Nanobody design against a bacterial thiamine-binding protein domain

How does a binder hold a helical surface where small and oily side chains lie right beside charged ones? It has to cover the nonpolar patches while leaving the charges with water or a suitable partner. That is the problem posed by our target, a bacterial thiamine-binding protein domain-containing protein, possibly represented here by a single domain.

Target sequence: MAIVEISVAPLGTGEGGVSRYVAACVELVKASGLNYELTPMGTVIEGEIDELFPLLQRMHEAPFGMAAQRVSTLIKLDDRRDGAAHDLKGKVAVVEDRMKTHPNG

Starting nanobody: EVQLVESGGGLVQTGGSLRLSCTASGSILVLIFTGWYRQVPGTQYELVAGIFLSGRTYYEDSVKGRFTISRDNAKNTLYLQMNSLKPEDTGMYYCAGLPIETAKQSWGQGTQVTVSS

A model of the two together, with the target as the first chain:
């Protein structure tokens, strides 16, 4: 499970009117079905990596489809895999694989 | 991949009207944003009007009040009603959509609109 914060900033569009670009990104996030929160600085999204990265790419690309010529995108990703949302019991129950989980490392 | 096919272009006098159609090969609802773009010879593409999946619309300032975009979801068709046409509206008009599931925009082949004075 990962949490990403993304800020999509079209550049050179002029006059502070960025509402259509923001709307496109919001529409994409809503359509993804992932949990999200809009913030003043961007959008926070929760999901698995293979769900998040395709969405992030579409969010970055959307302004170009709306006549933007340059986009600056900031992405901060925090990916947690410490077992809280995974089946740790299933992994431990494969006891014959203790050699694998009690690795040389 | 959704294919888009435009129609409805033609020659019209200044002050006249045209209605452009854009039909999708599948559900138009796989597109988060569908719009009409135009290119005047020797210029870059400009977004003229668009409609989001939610139904929210966008219009370029020069066409506000003259052009109306609409979508028929059952027919998978996008329309652009163009009224009070001016010579500067002359150009090749393309329908394009931003898919929900991919980053690549889908483009039609274009339909010519010519407004004579």
């Amino acid at each position: 499970m990962a949490i990403v914060e993304i800020s999509v900033a079209p550049l050179g569009t002029g006059e502070g009117g960025v509402s259509r670009y923001v709307a496109a990104c919001v529409e994409l996030v809503k359509a993804s079905g992932l949990n999200y929160e809009l913030t003043p600085m961007g959008t926070v999204i929760e999901g698995e990596i293979d769900e998040l990265f395709p969405l992030l790419q579409r969010m970055h690309e959307a302004p170009f489809g709306m006549a933007a010529q340059r986009v600056s995108t900031l992405i901060k990703l925090d990916d947690r895999r410490d077992g809280a949302a995974h089946d740790l019991k299933g992994k431990v129950a494969v006891v014959e694989d203790r050699m694998k989980t009690h690795p040389n490392g | 991949e959704v294919q888009l096919v435009e129609s409805g272009g033609g020659l019209v006098q200044t002050g006249g009207s045209l209605r452009l159609s854009c039909t999708a090969s599948g559900s138009i609802l796989v597109l988060i944003f569908t719009g009409w773009y135009r290119q005047v010879p020797g210029t870059q593409y400009e977004l003229v009007a668009g409609i989001f999946l939610s139904g929210r619309t966008y219009y370029e300032d020069s066409v506000k009040g003259r052009f109306t975009i609409s979508r028929d979801n059952a027919k998978n068709t996008l329309y652009l009603q163009m009224n009070s046409l001016k010579p500067e509206d002359t150009g090749m008009y393309y329908c394009a959509g931003l898919p929900i599931e991919t980053a690549k925009q889908s483009w039609g082949q274009g339909t010519q609109v010519t407004v004579s004075s």

Residues are numbered sequentially along each chain, without an antibody numbering scheme. One helical stretch of the target presents Arg20, Ala23, Ala24, Glu27, Leu28 and Ala31, and another presents Arg58, Glu61, Ala62, Gly65 and Met66. All structures and binding outcomes here are computational estimates, and none has been measured. Each design makes one mutation in the template, the best binder so far, which is initially the starting nanobody.

1. Problem: Could Ile100 to Val, in CDR3, give the binder a tighter hold on the target? Solution: No, the predicted hold stays similar. Valine keeps isoleucine's contact with target Ala31 and its backbone hydrogen bond to target Arg58, although binder Ile32 loses touch with target Glu27. The extra carbon seems dispensable, and the template is unchanged.

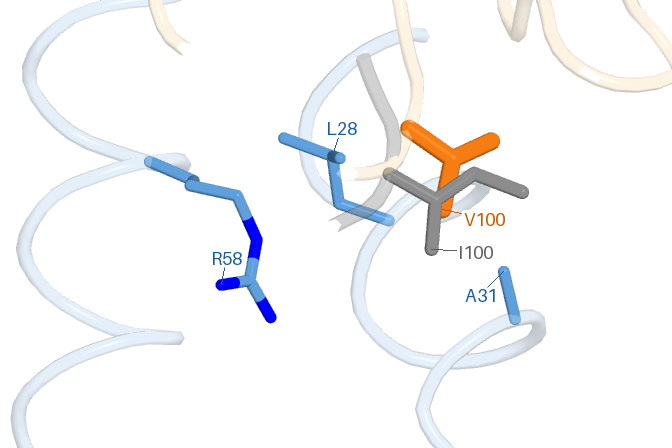
Ile100 to Val near target Leu28, Ala31 and Arg58, with the old side chain gray, the new one orange and target residues blue. Here and below, any dashes link polar atoms that lie close in one sampled model; the text follows the consensus of the predictions, so the two can differ.

2. Problem: Is Arg56 to Asp, in CDR2, predicted to improve on the template? Solution: No, the two are roughly equal. Arginine rests against target Ala23, whereas aspartate makes no lasting contact. Since even a charge reversal passes unnoticed, this position probably contributes little. Arg56 stays.

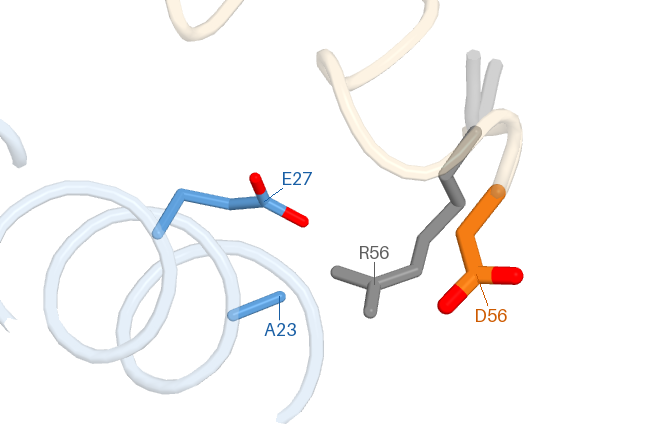
Arg56 to Asp, with target Ala23 and Glu27.

3. Problem: What does Phe52 to Leu, in CDR2, do to binding? Solution: It strengthens predicted binding. Phenylalanine touches target Ala23, Ala24, Glu27 and Met66; leucine gives up Met66 and keeps the rest. A smaller, branched side chain may settle against the alanines more comfortably than a rigid ring. This design becomes the template.

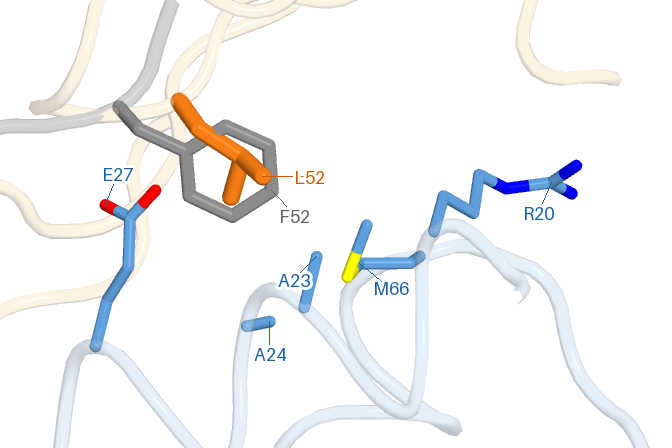
Phe52 to Leu among target Arg20, Ala23, Ala24, Glu27 and Met66.

4. Problem: Could Leu52 to Lys tighten the hold? Solution: No, the predicted hold is far looser. Leucine covers target Ala23, Ala24 and Glu27, but with lysine no reliable bound arrangement emerges. Pairing with Glu27 might look attractive, yet burying a charge against the alanines probably costs too much. Leu52 stays.

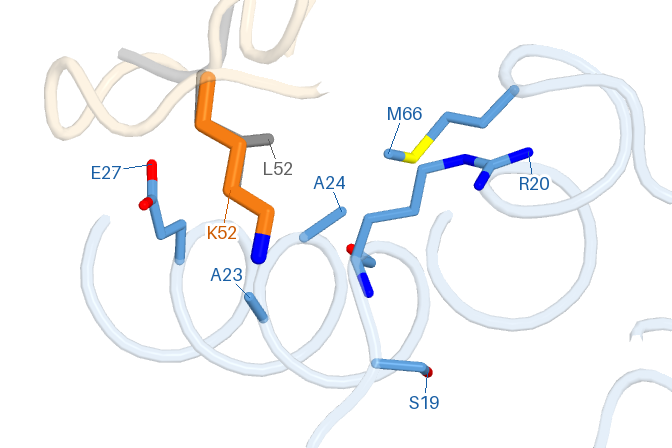
Leu52 to Lys, overlaid on the template's pose, near target Ala23, Ala24 and Glu27.

5. Problem: Does Leu53 to Val, in CDR2, come out ahead of the template? Solution: No, they are predicted to be about level. Leucine's backbone hydrogen bond to target Glu27 gives way to simple contact with that residue. Binder Ile100 gains contact with target Ala31, while binder Arg56 leaves target Ala23. These shifts may cancel, and we keep Leu53.

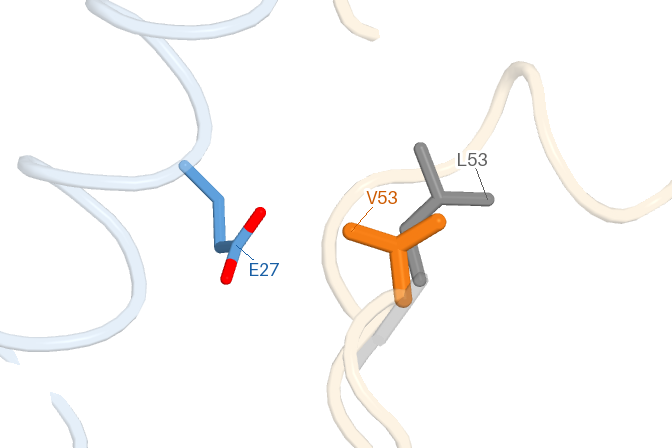
Leu53 to Val beside target Glu27.

6. Problem: How does Tyr58 to Ala, in CDR2, affect binding? Solution: It weakens predicted binding. Both residues touch target Arg20, but a methyl group offers much less surface than an aromatic ring, which can lie along an arginine and attract its positive charge. That difference plausibly explains the loss. Tyr58 stays.

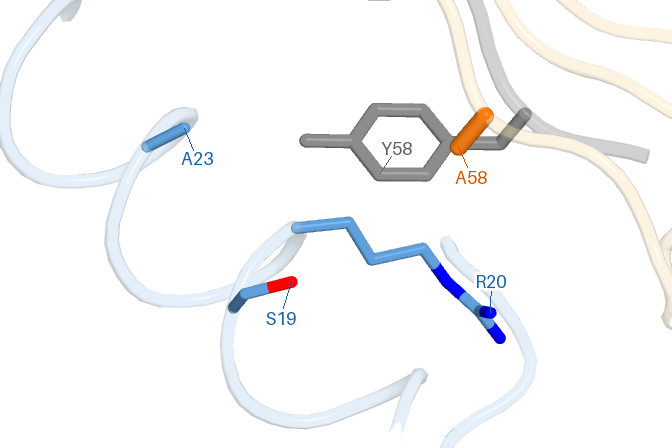
Tyr58 to Ala, with target Ser19, Arg20 and Ala23.

7. Problem: Could Ile100 to Gln give a firmer grip? Solution: No, the modelled grip is looser. The backbone hydrogen bond to target Arg58 survives, while binder Ile32 loses contact with target Glu27. Valine shed that same contact harmlessly, so a likelier cause is that a polar amide suits this spot less than a branched hydrocarbon. We keep Ile100.

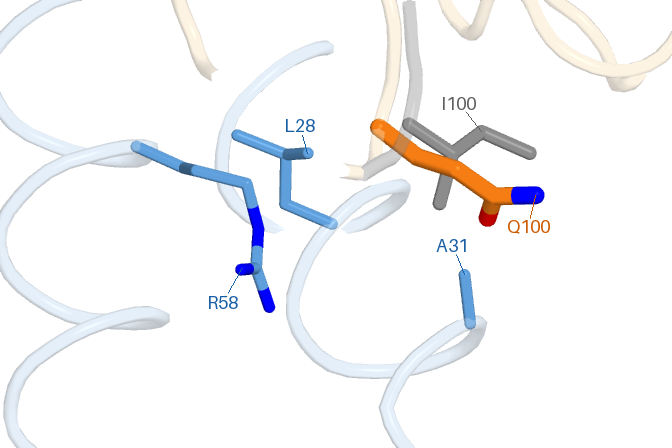
Ile100 to Gln near target Leu28, Ala31 and Arg58.

8. Problem: Is Arg56 to Lys expected to be an improvement? Solution: No, it is roughly equal. Lysine keeps the positive charge but loses arginine's contact with target Ala23 and finds no stable replacement. Elsewhere, binder framework residue Gln44 comes to touch target Gln69, without evident benefit. The template stands.

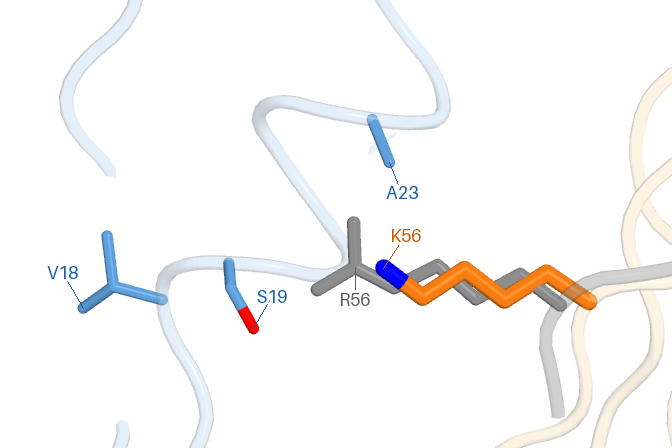
Arg56 to Lys, with target Val18, Ser19 and Ala23.

9. Problem: What does Tyr58 to Gln do to binding? Solution: Predicted binding weakens. Glutamine still reaches target Arg20, and binder Ile100 gains contact with target Ala31. Restoring some length and polarity apparently cannot replace the broad face of the ring, so Tyr58 remains.

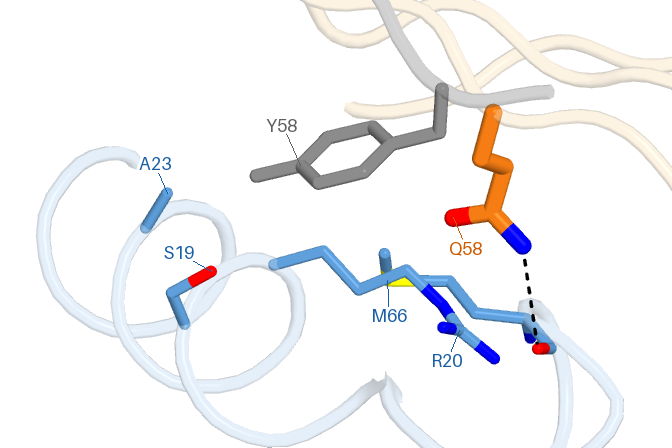
Tyr58 to Gln near target Ser19, Arg20, Ala23 and Met66.

10. Problem: Could Leu52 to His hold the target more tightly? Solution: No, the predicted hold is far looser. Where leucine sits against target Ala23, Ala24 and Glu27, histidine yields no trustworthy complex. Phenylalanine was accommodated here, so polarity is a likelier obstacle than ring shape, in keeping with the lysine result. Leu52 stays.

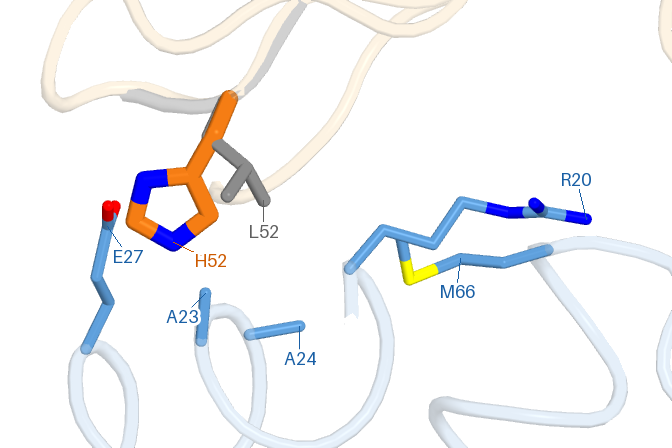
Leu52 to His, overlaid on the template's pose, near target Ala23, Ala24 and Glu27.

11. Problem: Would Arg56 to Trp improve on the template? Solution: No, the prediction is about the same. Tryptophan trades arginine's contact with target Ala23 for contacts with target Ser19 and Arg20. Acidic, basic and aromatic replacements all fare alike, suggesting a forgiving position at the rim of the interface. Arg56 is retained.

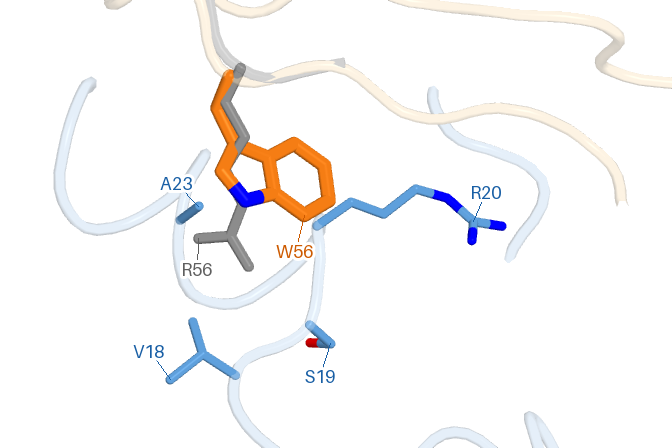
Arg56 to Trp beside target Val18, Ser19, Arg20 and Ala23.

12. Problem: What effect does Ala103 to Ile, in CDR3, have on binding? Solution: It strengthens predicted binding. In the template, alanine touches only target Glu61; isoleucine also reaches target Gln57 and Arg58. These polar residues have hydrocarbon stems, and the larger side chain probably fills space against them. Binder Gln44 also gains a hydrogen bond to target Gln69. This design becomes the template.

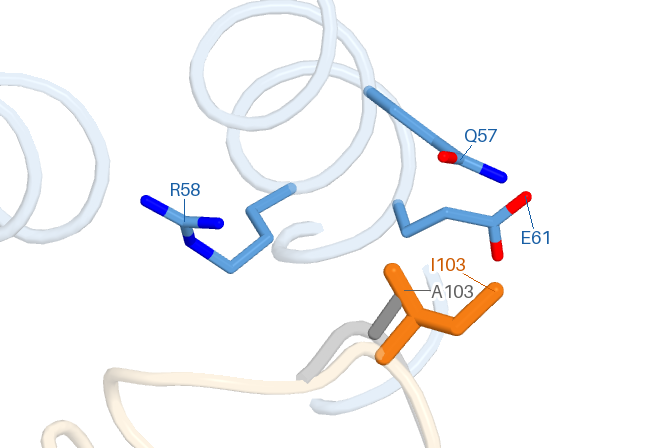
Ala103 to Ile against target Gln57, Arg58 and Glu61.

13. Problem: Could Ser54 to Glu, in CDR2, give a tighter hold? Solution: No, a looser one is predicted. Serine hydrogen bonds to target Glu27 through both backbone and side chain, whereas glutamate merely touches it. Binder Leu52 and Leu53 also lose their contacts with Glu27, and the Gln44 hydrogen bond disappears, though binder Ile32 gains target Ala24. Replacing a small donor with a bulkier acid probably unsettles the loop. Ser54 stays.

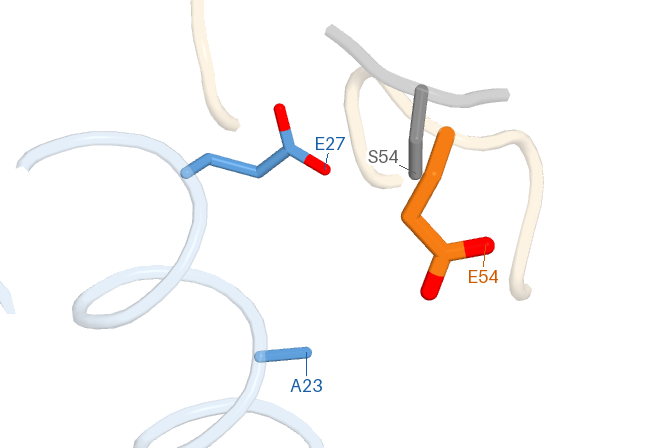
Ser54 to Glu, with target Ala23 and Glu27.

14. Problem: Is Tyr58 to Glu predicted to be a step forward? Solution: No, a step backward. Opposite charges invite a salt bridge with target Arg20, but the model shows only ordinary contact, as it does for tyrosine. Together with alanine and glutamine, this suggests that the ring is what counts. We keep Tyr58.

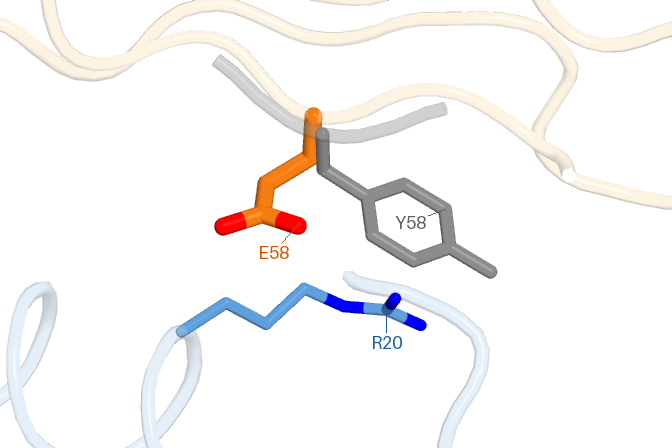
Tyr58 to Glu beside target Arg20.

15. Problem: What does Thr102 to Val, in CDR3, do to binding? Solution: It weakens predicted binding. Exchanging a hydroxyl for a methyl preserves the shape, and both residues only graze target Arg58. Binder Gln44 loses its hydrogen bond to target Gln69, but the contacts offer no clear explanation. Thr102 remains.

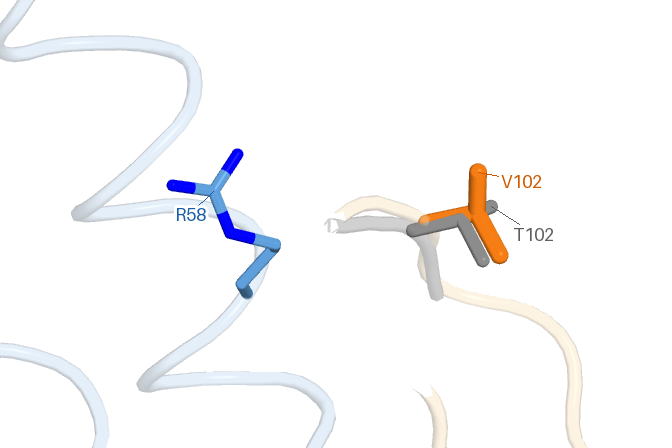
Thr102 to Val near target Arg58.

16. Problem: Could Ile32 to Leu, in CDR1, tighten the binder's hold? Solution: Yes, the predicted hold is tighter. Both isomers lie against target Glu27 and Leu28, so moving the branch point may simply improve the fit. Binder Leu98 gains contact with target Gly65. The Gln44 hydrogen bond is lost here too, so it seems inessential. This design becomes the template.

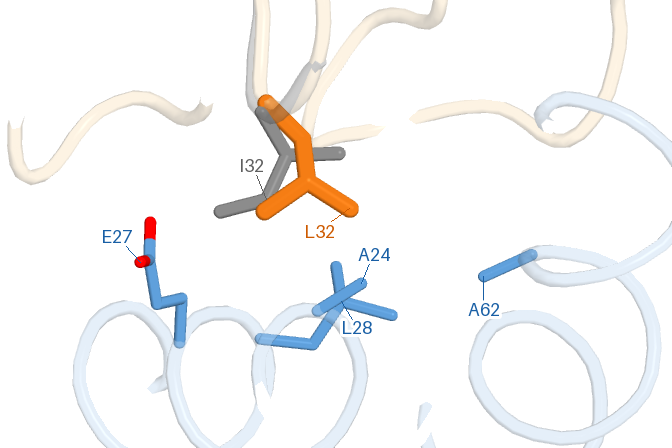
Ile32 to Leu among target Ala24, Glu27, Leu28 and Ala62.

17. Problem: Is Leu53 to Glu expected to do better than the template? Solution: No, it does worse. The backbone hydrogen bond to target Glu27 persists, but the new carboxylate sits close to that residue's negative charge. Since uncharged valine was tolerated, repulsion is the likely cause. Leu53 stays.

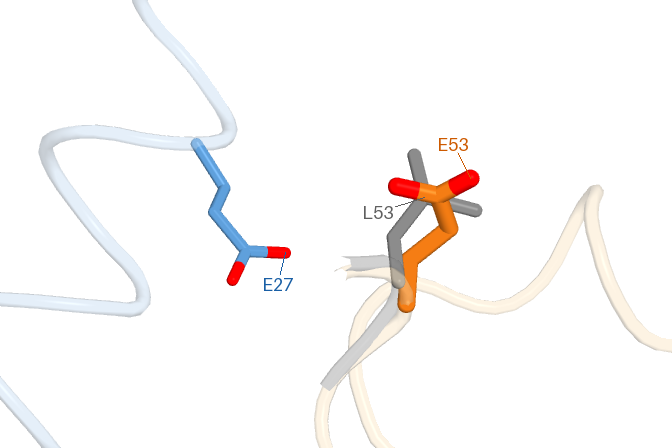
Leu53 to Glu beside target Glu27.

18. Problem: How does Gln105 to Asn, in CDR3, change binding? Solution: It strengthens predicted binding. Asparagine keeps the hydrogen bond to the backbone of target Gly65 but gives up glutamine's additional packing there, and binder Leu98 loses contact with target Ala62. The contacts do not explain the gain, though a shorter amide may make the same bond with less flexibility to surrender. This design becomes the template.

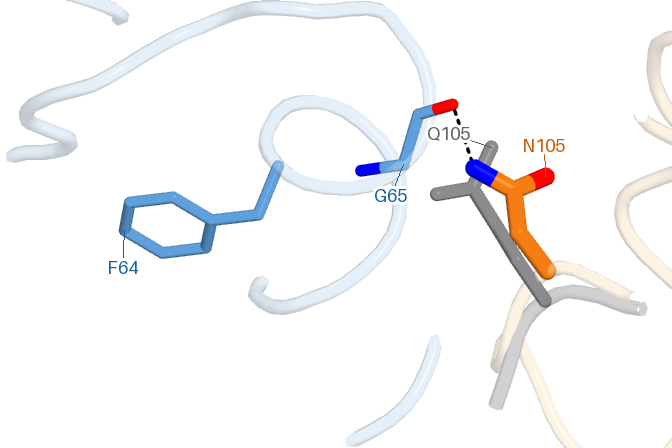
Gln105 to Asn near target Phe64 and Gly65.

The best design overall carries Ile32 to Leu, Phe52 to Leu, Ala103 to Ile and Gln105 to Asn. It has a confidently modelled interface and is predicted to bind far better than the starting nanobody.

Final sequence: EVQLVESGGGLVQTGGSLRLSCTASGSILVLLFTGWYRQVPGTQYELVAGILLSGRTYYEDSVKGRFTISRDNAKNTLYLQMNSLKPEDTGMYYCAGLPIETIKNSWGQGTQVTVSS

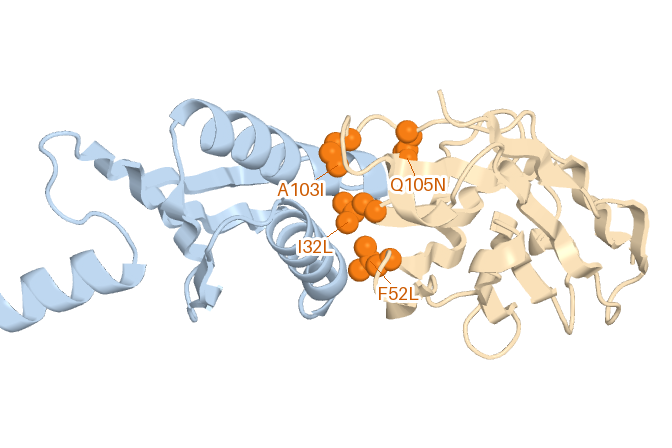
The whole final complex, with the target pale blue, the binder pale orange and the side chains that differ from the start shown as orange spheres.

What, then, does this target want from a binder? The predictions favor well-fitted aliphatic side chains: leucine at binder position 52 over target Ala23 and Ala24, leucine at 32 against target Ala24, Glu27 and Leu28, and isoleucine at 103 against target Leu28, Arg58, Glu61 and Ala62. Binder position 100 does best with a branched hydrocarbon, and Tyr58 outperforms every replacement tried against target Arg20.

The favored polar contacts are compact. Binder Ser54 and the backbone of Leu53 hydrogen bond to target Glu27, while binder Asn105 and framework Tyr37 bond to the backbone of target Gly65. Tyr37 is untested by mutation, as is binder Phe33 against target Met66. Binder position 56 tolerates very different side chains and seems to offer little gain.

The predictions argue most strongly against a charged or polar residue at binder position 52. They also disfavor acids at 53 and 54 beside target Glu27, loss of the ring at 58, glutamine at 100 and, for unclear reasons, valine in place of threonine at 102.